Nanobody mutations at the strand face of a PilZ domain

The site on this PilZ domain-containing protein from Pseudomonadota mixes aromatic and aliphatic side chains with arginines, aspartates and other polar groups. A binder must cover the nonpolar patches without stranding the charges beside them. All structures and binding outcomes here are predictions from modelled interfaces, not measurements.

Target: MVEKRAHQRVHPATGSEVSNVMTEKNIGRVVDISQNGFLLSSRESVKPGMILQLSLRLKELAPKTIELGAECIWSDHQDSGLTFAGFQIIDIGKIDEQLLTTVVQQLAVD

Starting nanobody: EVQLAESGGGLVEPGGSLRLSCAASGRISSGTLLGWGRQAPGKQRELVATIDRDGDAYYVDSVKGRFTISRDNAKNTVYLQMNSLKPEDTAVYYCNAQSPTWESPRRDSWGQGTQVTVSS

Here is the predicted structure of the unmutated complex.
């Protein structure tokens, strides 16, 4: 299977933060990310269909962040309290999109 | 895919301890999450402990305070230290690997299992 670089899934360094821009609350970490979406791991549940304005802090871009709007398309809340939630990016400004492209390309070199 | 090899099961008296080990090999990525599940007779298999990429551990209530999960990333090995064992902990214990993507839910791999029996 061959993936194009723009849609490749990459794994940012540990220690990432995902924050809800409206509440200013850290809701979890990025597990994988691509030009079109990212995987959240969290101690909080998230419901499919929720649309959130999010700020992604990745170590590869520190101190800059990526702001975007995303919709949760699936969620799995485990009995241990761990939640995975898949987010599709539905709104992103040009500067933030360029930052996202940079991170994806940087991590995809490997 | 991911291959998982468990060891460390056995027979132990109530109140005793066991340490399970699982070596993971094959297609392992930095996004692969490791954990332990168990299946008691007549019950569905349940995840009981998971350790994430950042080293944070997650446990079901029935094992909190008694079980400790840890991971050696250099060896792709996950451990489960089980203390204060009870007869209720009797089960086949399975190593688990999760590799979800943002597009779809987790894709679990499970090991062959190792029997833990808590009995006098």
């Amino acid at each position: 299977m061959v993936e194009k670089r723009a849609h490749q899934r990459v794994h940012p360094a540990t220690g990432s933060e995902v924050s809800n821009v409206m509440t200013e609350k850290n809701i979890g970490r990025v597990v994988d990310i691509s030009q079109n979406g990212f995987l959240l791991s969290s101690r909080e549940s998230v419901k499919p269909g929720m649309i959130l304005q999010l700020s992604l802090r990745l170590k590869e871009l520190a101190p800059k962040t990526i702001e975007l709007g995303a919709e949760c398309i699936w969620s799995d809340h485990q009995d241990s309290g761990l939640t995975f939630a898949g987010f599709q990016i539905i709104d992103i400004g040009k500067i933030d999109e360029q930052l996202l492209t940079t991170v994806v390309q940087q991590l995809a070199v490997d | 895919e991911v291959q998982l090899a468990e060891s460390g099961g056995g027979l132990v008296e109530p109140g005793g301890s066991l340490r399970l080990s699982c070596a993971a090999s094959g297609r392992i990525s930095s996004g692969t999450l490791l954990g332990w599940g168990r299946q008691a007779p007549g019950k569905q298999r349940e995840l009981v402990a998971t350790i994430d990429r950042d080293g944070d551990a997650y446990y079901v209530d029935s094992v909190k305070g008694r079980f400790t999960i840890s991971r050696d990333n250099a060896k792709n090995t996950v451990y489960l230290q089980m203390n204060s064992l009870k007869p209720e902990d009797t089960a086949v214990y399975y190593c688990n690997a999760q590799s979800p993507t943002w597009e779809s839910p987790r894709r679990d791999s499970w090991g062959q299992g190792t029997q833990v029996t808590v009995s006098s």

Numbering is sequential along each chain, not by an antibody scheme. Mutated residues belong to the binder and their contact partners to the target. The starting design is the first running best.

(1) Arg53Ile replaces a CDR2 arginine that hydrogen-bonds to the backbone of target Pro12 and Val30. It likely disfavors complex formation. No reliable pose emerges, perhaps because isoleucine cannot donate those bonds and nothing here compensates.

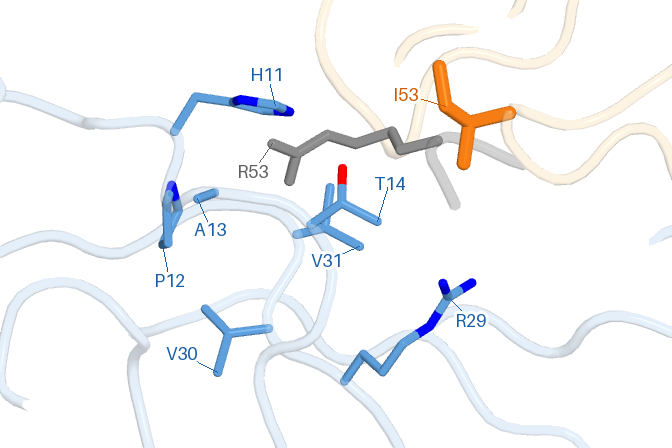
Arg53Ile near target Pro12 and Val30, with the old side chain gray, the new one orange and target residues blue. Only one of the repeated predictions is pictured each time, with dashes for its possible hydrogen bonds; the discussion ignores those that don't recur across predictions.

(2) Tyr58Glu, Gln98His, Trp102Ser and Arg106Tyr come together. Tyr58 lies against Arg43, Ser80 and Leu82, Gln98 bonds to Gln78, and Arg106 pairs with Asp76. Trp102, in CDR3, bonds to Ser34 and covers a broad patch including Gly37, Phe38 and Ile73. The predicted effect is a large impairment. The complex is not placed with confidence. Losing the indole is a plausible cause, though not isolated.

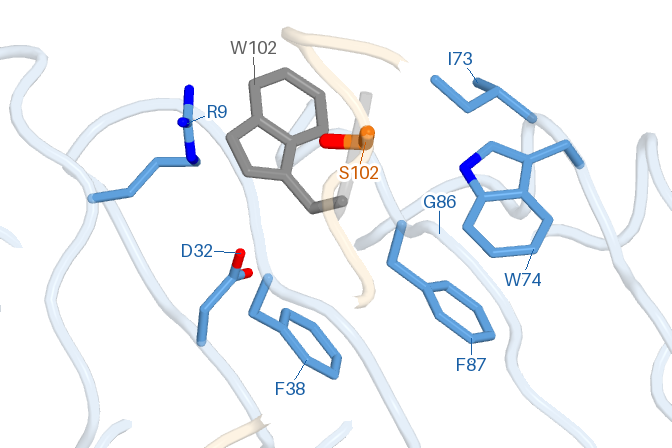
Trp102Ser, overlaid on the earlier pose, near target Phe38, Ile73 and Trp74.

(3) Tyr58Ile alone removes the CDR2 ring resting on Arg43, Ser80 and Leu82. Against the running best, it likely loses on binding by a wide margin. No dependable pose results. A β-branched side chain may fit poorly here.

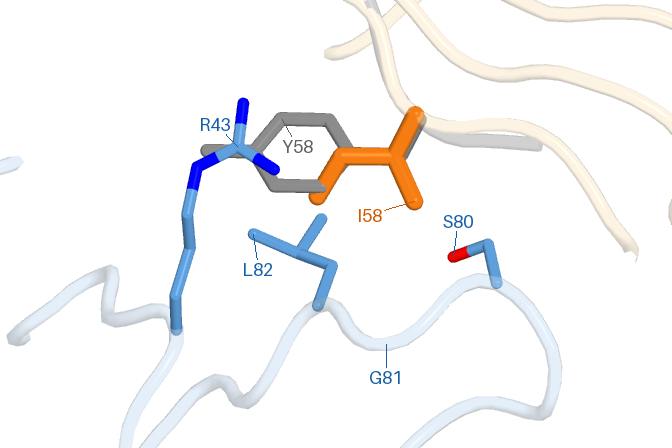
Tyr58Ile near target Arg43, Ser80 and Leu82.

(4) This mutant combines Tyr59Gln, Thr101His, Trp102Leu and Pro105Phe. Tyr59 grazes Ser80, Thr101 meets Arg9, Trp102 covers its broad patch, and Pro105 rests on Trp74. The result is a much weaker predicted binder. Its pose is uncertain. Leucine lacks the indole's flat surface and hydrogen-bond donor, but the other mutations may contribute.

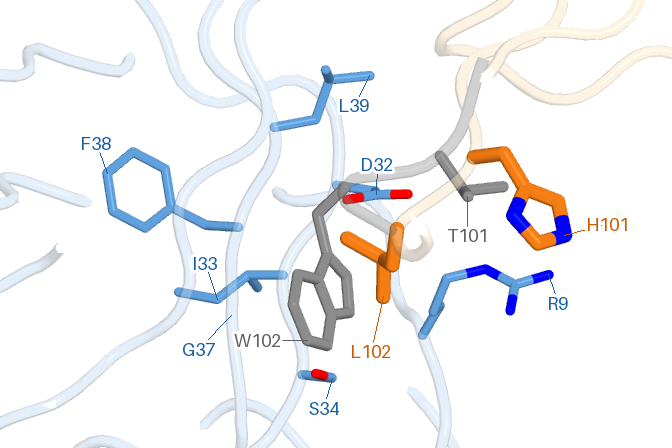
Trp102Leu and Thr101His, overlaid on the earlier pose, near target Arg9, Ser34 and Phe38.

(5) Arg53Ile, Tyr58Gly and Tyr59Met alter the CDR2 residues facing Pro12, Val30, Arg43, Ser80 and Leu82, while Pro100Tyr replaces a CDR3 proline touching Leu39, Trp74 and Phe84. The set likely favors complex formation and becomes the running best. Tyr100 keeps proline's partners and adds hydrogen bonds to Asp76, Gln78 and, through its backbone, Arg9. Ile53 meets His11, Gly58 makes little contact, and Met59 bonds to Ser80 backbone to backbone. Binder Asp52 gains a salt bridge with Arg29. Tyrosine seems suited to a nonpolar patch with a polar rim, although no mutation can take sole credit. Arg53Ile, unfavorable alone, evidently depends on context.

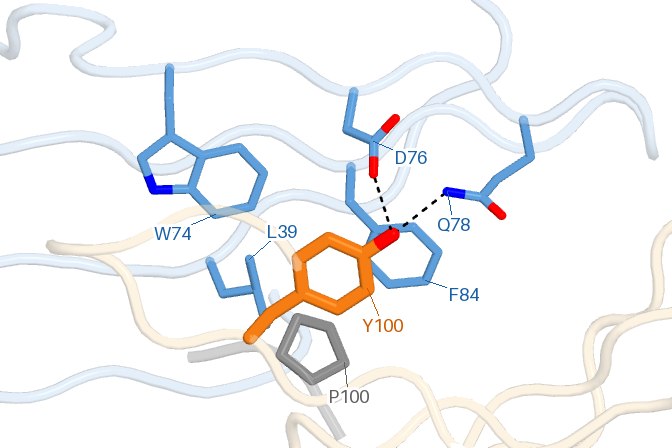
Pro100Tyr among target Leu39, Trp74, Asp76, Gln78 and Phe84.

(6) Asp56Glu lengthens a CDR2 acid now paired with Arg29 and Arg43, and Glu103Trp replaces a CDR3 acid that now only brushes Ile73 and Trp74. On the target, this is a probable improvement, and both mutations carry forward. Glu56 keeps the Arg43 salt bridge, and Trp103 lies against Arg9. An indole can stack on arginine, which may explain part of the gain.

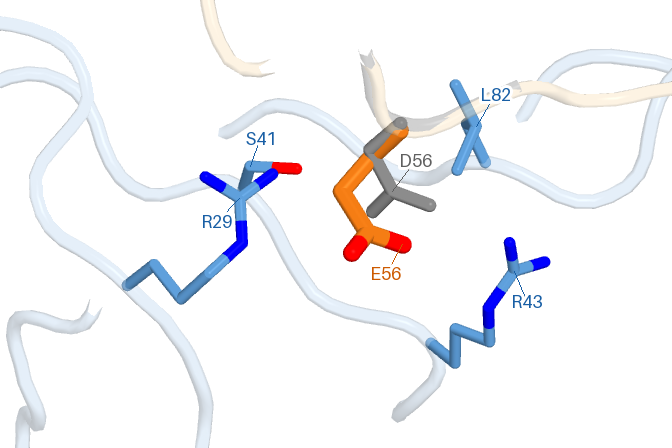
Asp56Glu near target Arg29 and Arg43.

(7) Asp54Trp, Ala57Tyr, Trp102Lys and Pro105Ile are combined. Asp54 bonds to His11 and Thr14 and pairs with Arg29, Ala57's backbone bonds to Arg43, Trp102 lies over Gly37 and Phe38, and Pro105 touches Trp74. This mutant likely loses heavily to the running best on binding. No credible pose is found. Removing both a salt bridge and the indole could account for that.

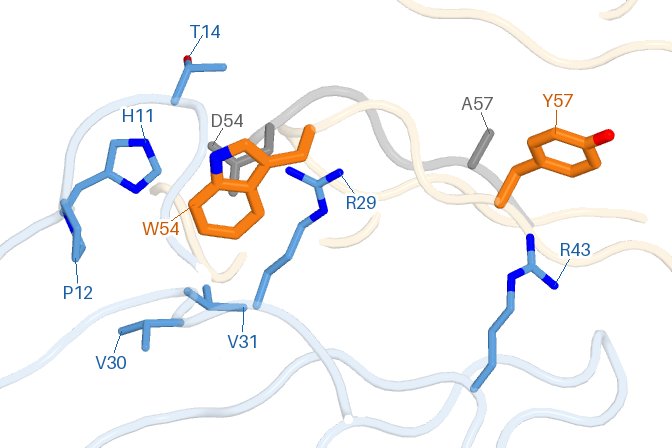
Asp54Trp and Ala57Tyr near target His11, Thr14, Arg29 and Arg43.

(8) Ser29Tyr and Gly31Val in CDR1 accompany Ala57Thr and Met59Tyr. Ser29 bonds to Arg9, Gly31 skims Asp32 and its surroundings, and the backbones of Ala57 and Met59 bond to Arg43 and Ser80. The binder is expected to end up far weaker. Both backbone bonds survive, but Tyr29 only grazes His11, Val31 has no lasting partner, and binder Ser30 loses His11 and Asp32. The added bulk may displace CDR1.

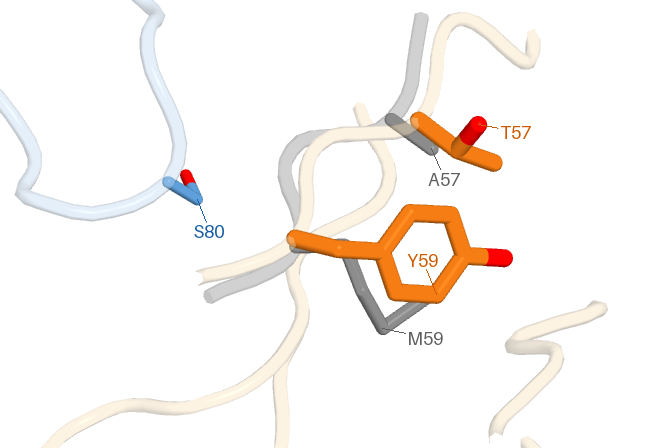
Met59Tyr and Ala57Thr, with target Ser80.

(9) Ala57Thr alone enlarges the residue whose backbone bonds to Arg43. It likely leaves complex formation unaffected and is not kept. Thr57 brushes Leu82 and lacks the Arg43 bond in this model, suggesting that the position contributes little.

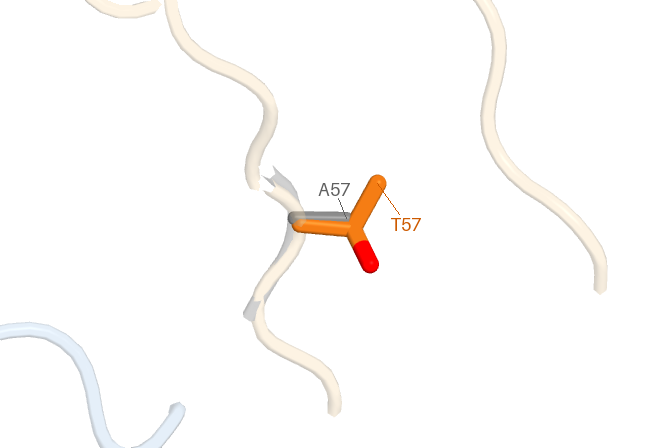
Ala57Thr, with no target residue close enough to draw.

(10) Glu56Asp shortens the acid paired with Arg43, and Thr101Ala trims a residue that touches Arg9 and bonds through its backbone to Trp74. The pair is a probable impairment. Asp56 switches to Arg29, while Ala101 keeps the backbone bond but loses Arg9. Either loss of reach could be responsible.

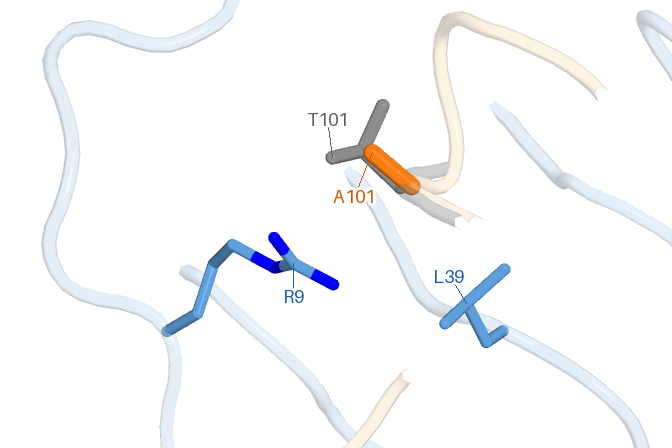
Thr101Ala near target Arg9 and Leu39.

(11) Met59Tyr alone changes the residue bonded to Ser80. It likely ties with the running best on binding, so Met59 stays. The bond persists, as expected for a main-chain interaction. With Ala57Thr also neutral alone, the CDR1 mutations become the likelier cause of mutant 8's decline.

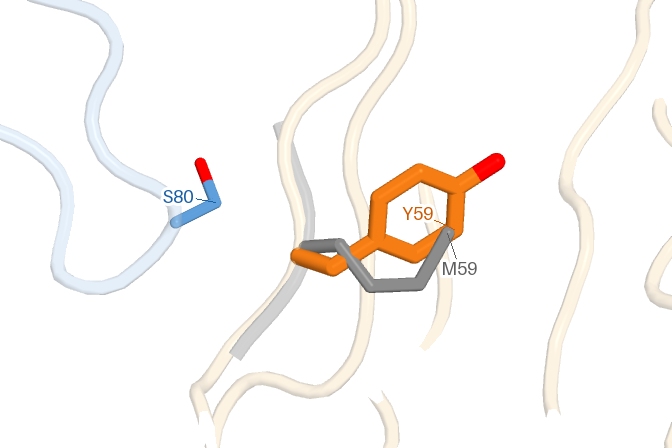
Met59Tyr beside target Ser80.

(12) Asp54Tyr replaces the CDR2 acid that engages His11, Thr14 and Arg29. The swap gives a weaker predicted binder. Tyr54 lies against all three and bonds to Ser16 and the Val30 backbone, but its own salt bridge is gone. Charge apparently matters more here than added surface, even though binder Glu56 picks up Arg29.

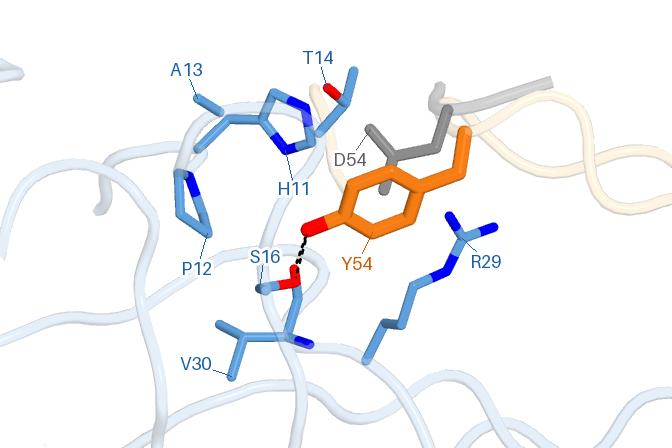
Asp54Tyr near target His11, Thr14, Ser16, Arg29 and Val30.

(13) Gly58Tyr and Trp103Glu restore two starting residues, where glycine skims Ser80 and Leu82 and tryptophan rests on Arg9. Together they likely disfavor complex formation strongly. Tyr58 meets Asp79 and Glu103 pairs with Arg9, but binder Ser30 and Thr50 lose their hydrogen bonds to Asp32 and Ser80. The ring at 58 may shift the binder, or the salt bridge may be a poor substitute for stacking.

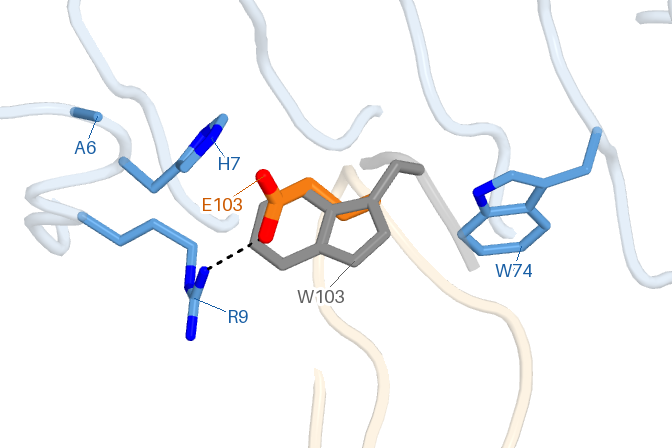
Trp103Glu near target Arg9 and Trp74.

(14) Leu33Tyr enlarges a CDR1 residue touching Gln78 and Phe84, and Tyr100Phe removes the hydroxyl from the ring bonded to Asp76 and Gln78. On the target, impairment is probable. Tyr33 contacts Val31 and Phe84, while Phe100 keeps its packing but loses both bonds. The missing hydroxyl and crowding at 33 are both plausible causes.

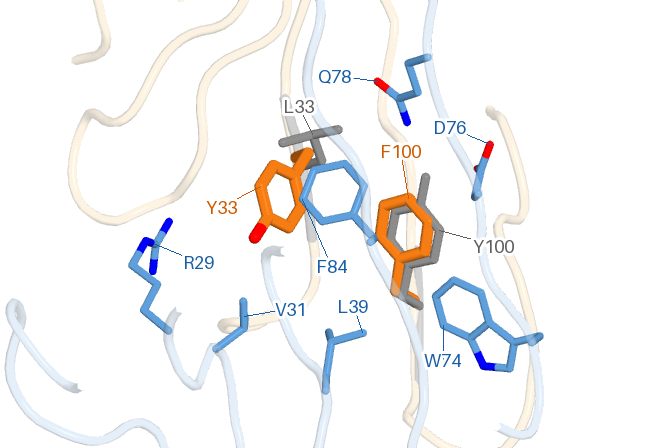
Tyr100Phe and Leu33Tyr near target Val31, Asp76, Gln78 and Phe84.

(15) Leu33Val shortens the same residue against Gln78 and Phe84. It likely wins on binding and becomes the running best. Val33 retains Phe84, binder Thr50 gains a hydrogen bond to Gln78, and Trp103 extends to Lys4 and Arg5. The smaller side chain may free Gln78 for a polar partner.

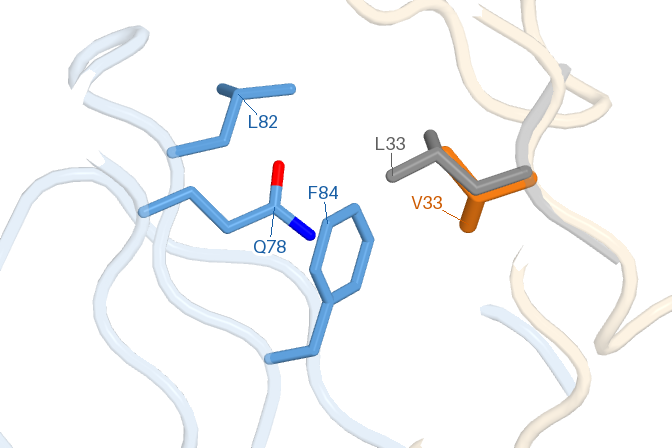
Leu33Val near target Gln78, Leu82 and Phe84.

(16) Ala57Thr, Tyr100Phe, Trp103Ser and Arg106Lys come together. Ala57 bonds to Arg43, Tyr100 bonds to Asp76 and Gln78, Trp103 covers Lys4, Arg5 and Arg9, and Arg106 pairs with Asp76. The binder ends up weaker in the prediction. Thr57 and Lys106 keep their interactions, but Phe100 loses its hydrogen bonds and Ser103 leaves the basic patch, so these two are the likelier causes.

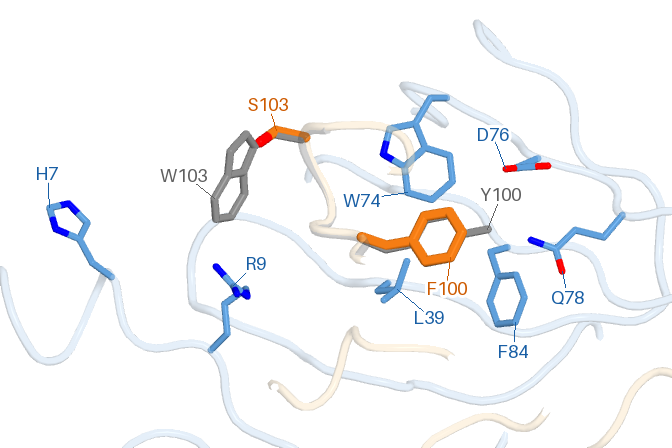
Tyr100Phe and Trp103Ser near target Arg9, Asp76 and Gln78.

The best design overall is mutant 15, carrying Leu33Val, Arg53Ile, Asp56Glu, Tyr58Gly, Tyr59Met, Pro100Tyr and Glu103Trp. It is predicted to bind far better than the start, with a confidently modelled interface.

Final nanobody: EVQLAESGGGLVEPGGSLRLSCAASGRISSGTVLGWGRQAPGKQRELVATIDIDGEAGMVDSVKGRFTISRDNAKNTVYLQMNSLKPEDTAVYYCNAQSYTWWSPRRDSWGQGTQVTVSS

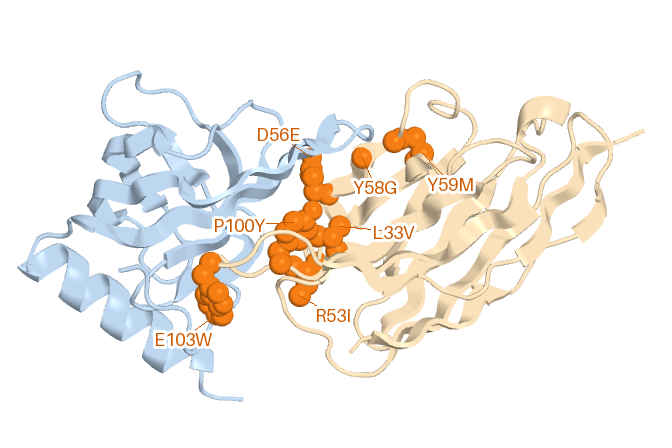
The final complex, with the target pale blue, the binder pale orange and side chains that differ from the start as orange spheres.

The predictions favor an aromatic CDR3. Binder Tyr100 covers target Leu39, Trp74 and Phe84 while bonding to Asp76 and Gln78, Trp102 lies over Gly37 and Phe38, and Trp103 meets Lys4, Arg5 and Arg9. Every mutant lacking Trp102 loses a reliable pose, though each carries other mutations. The target's charges call for complementary partners: binder Asp52 and Asp54 for Arg29, Glu56 for Arg43, and a basic residue at 106 for Asp76. Small side chains are favored at binder 33 and, less certainly, 58, while 57 and 59 act through their backbones and tolerate the substitutions tested singly. The predictions argue against replacing Asp54 with an aromatic or placing isoleucine at 58 and, on evidence from combined mutations, against adding bulk to CDR1, removing the Tyr100 hydroxyl or shrinking either tryptophan.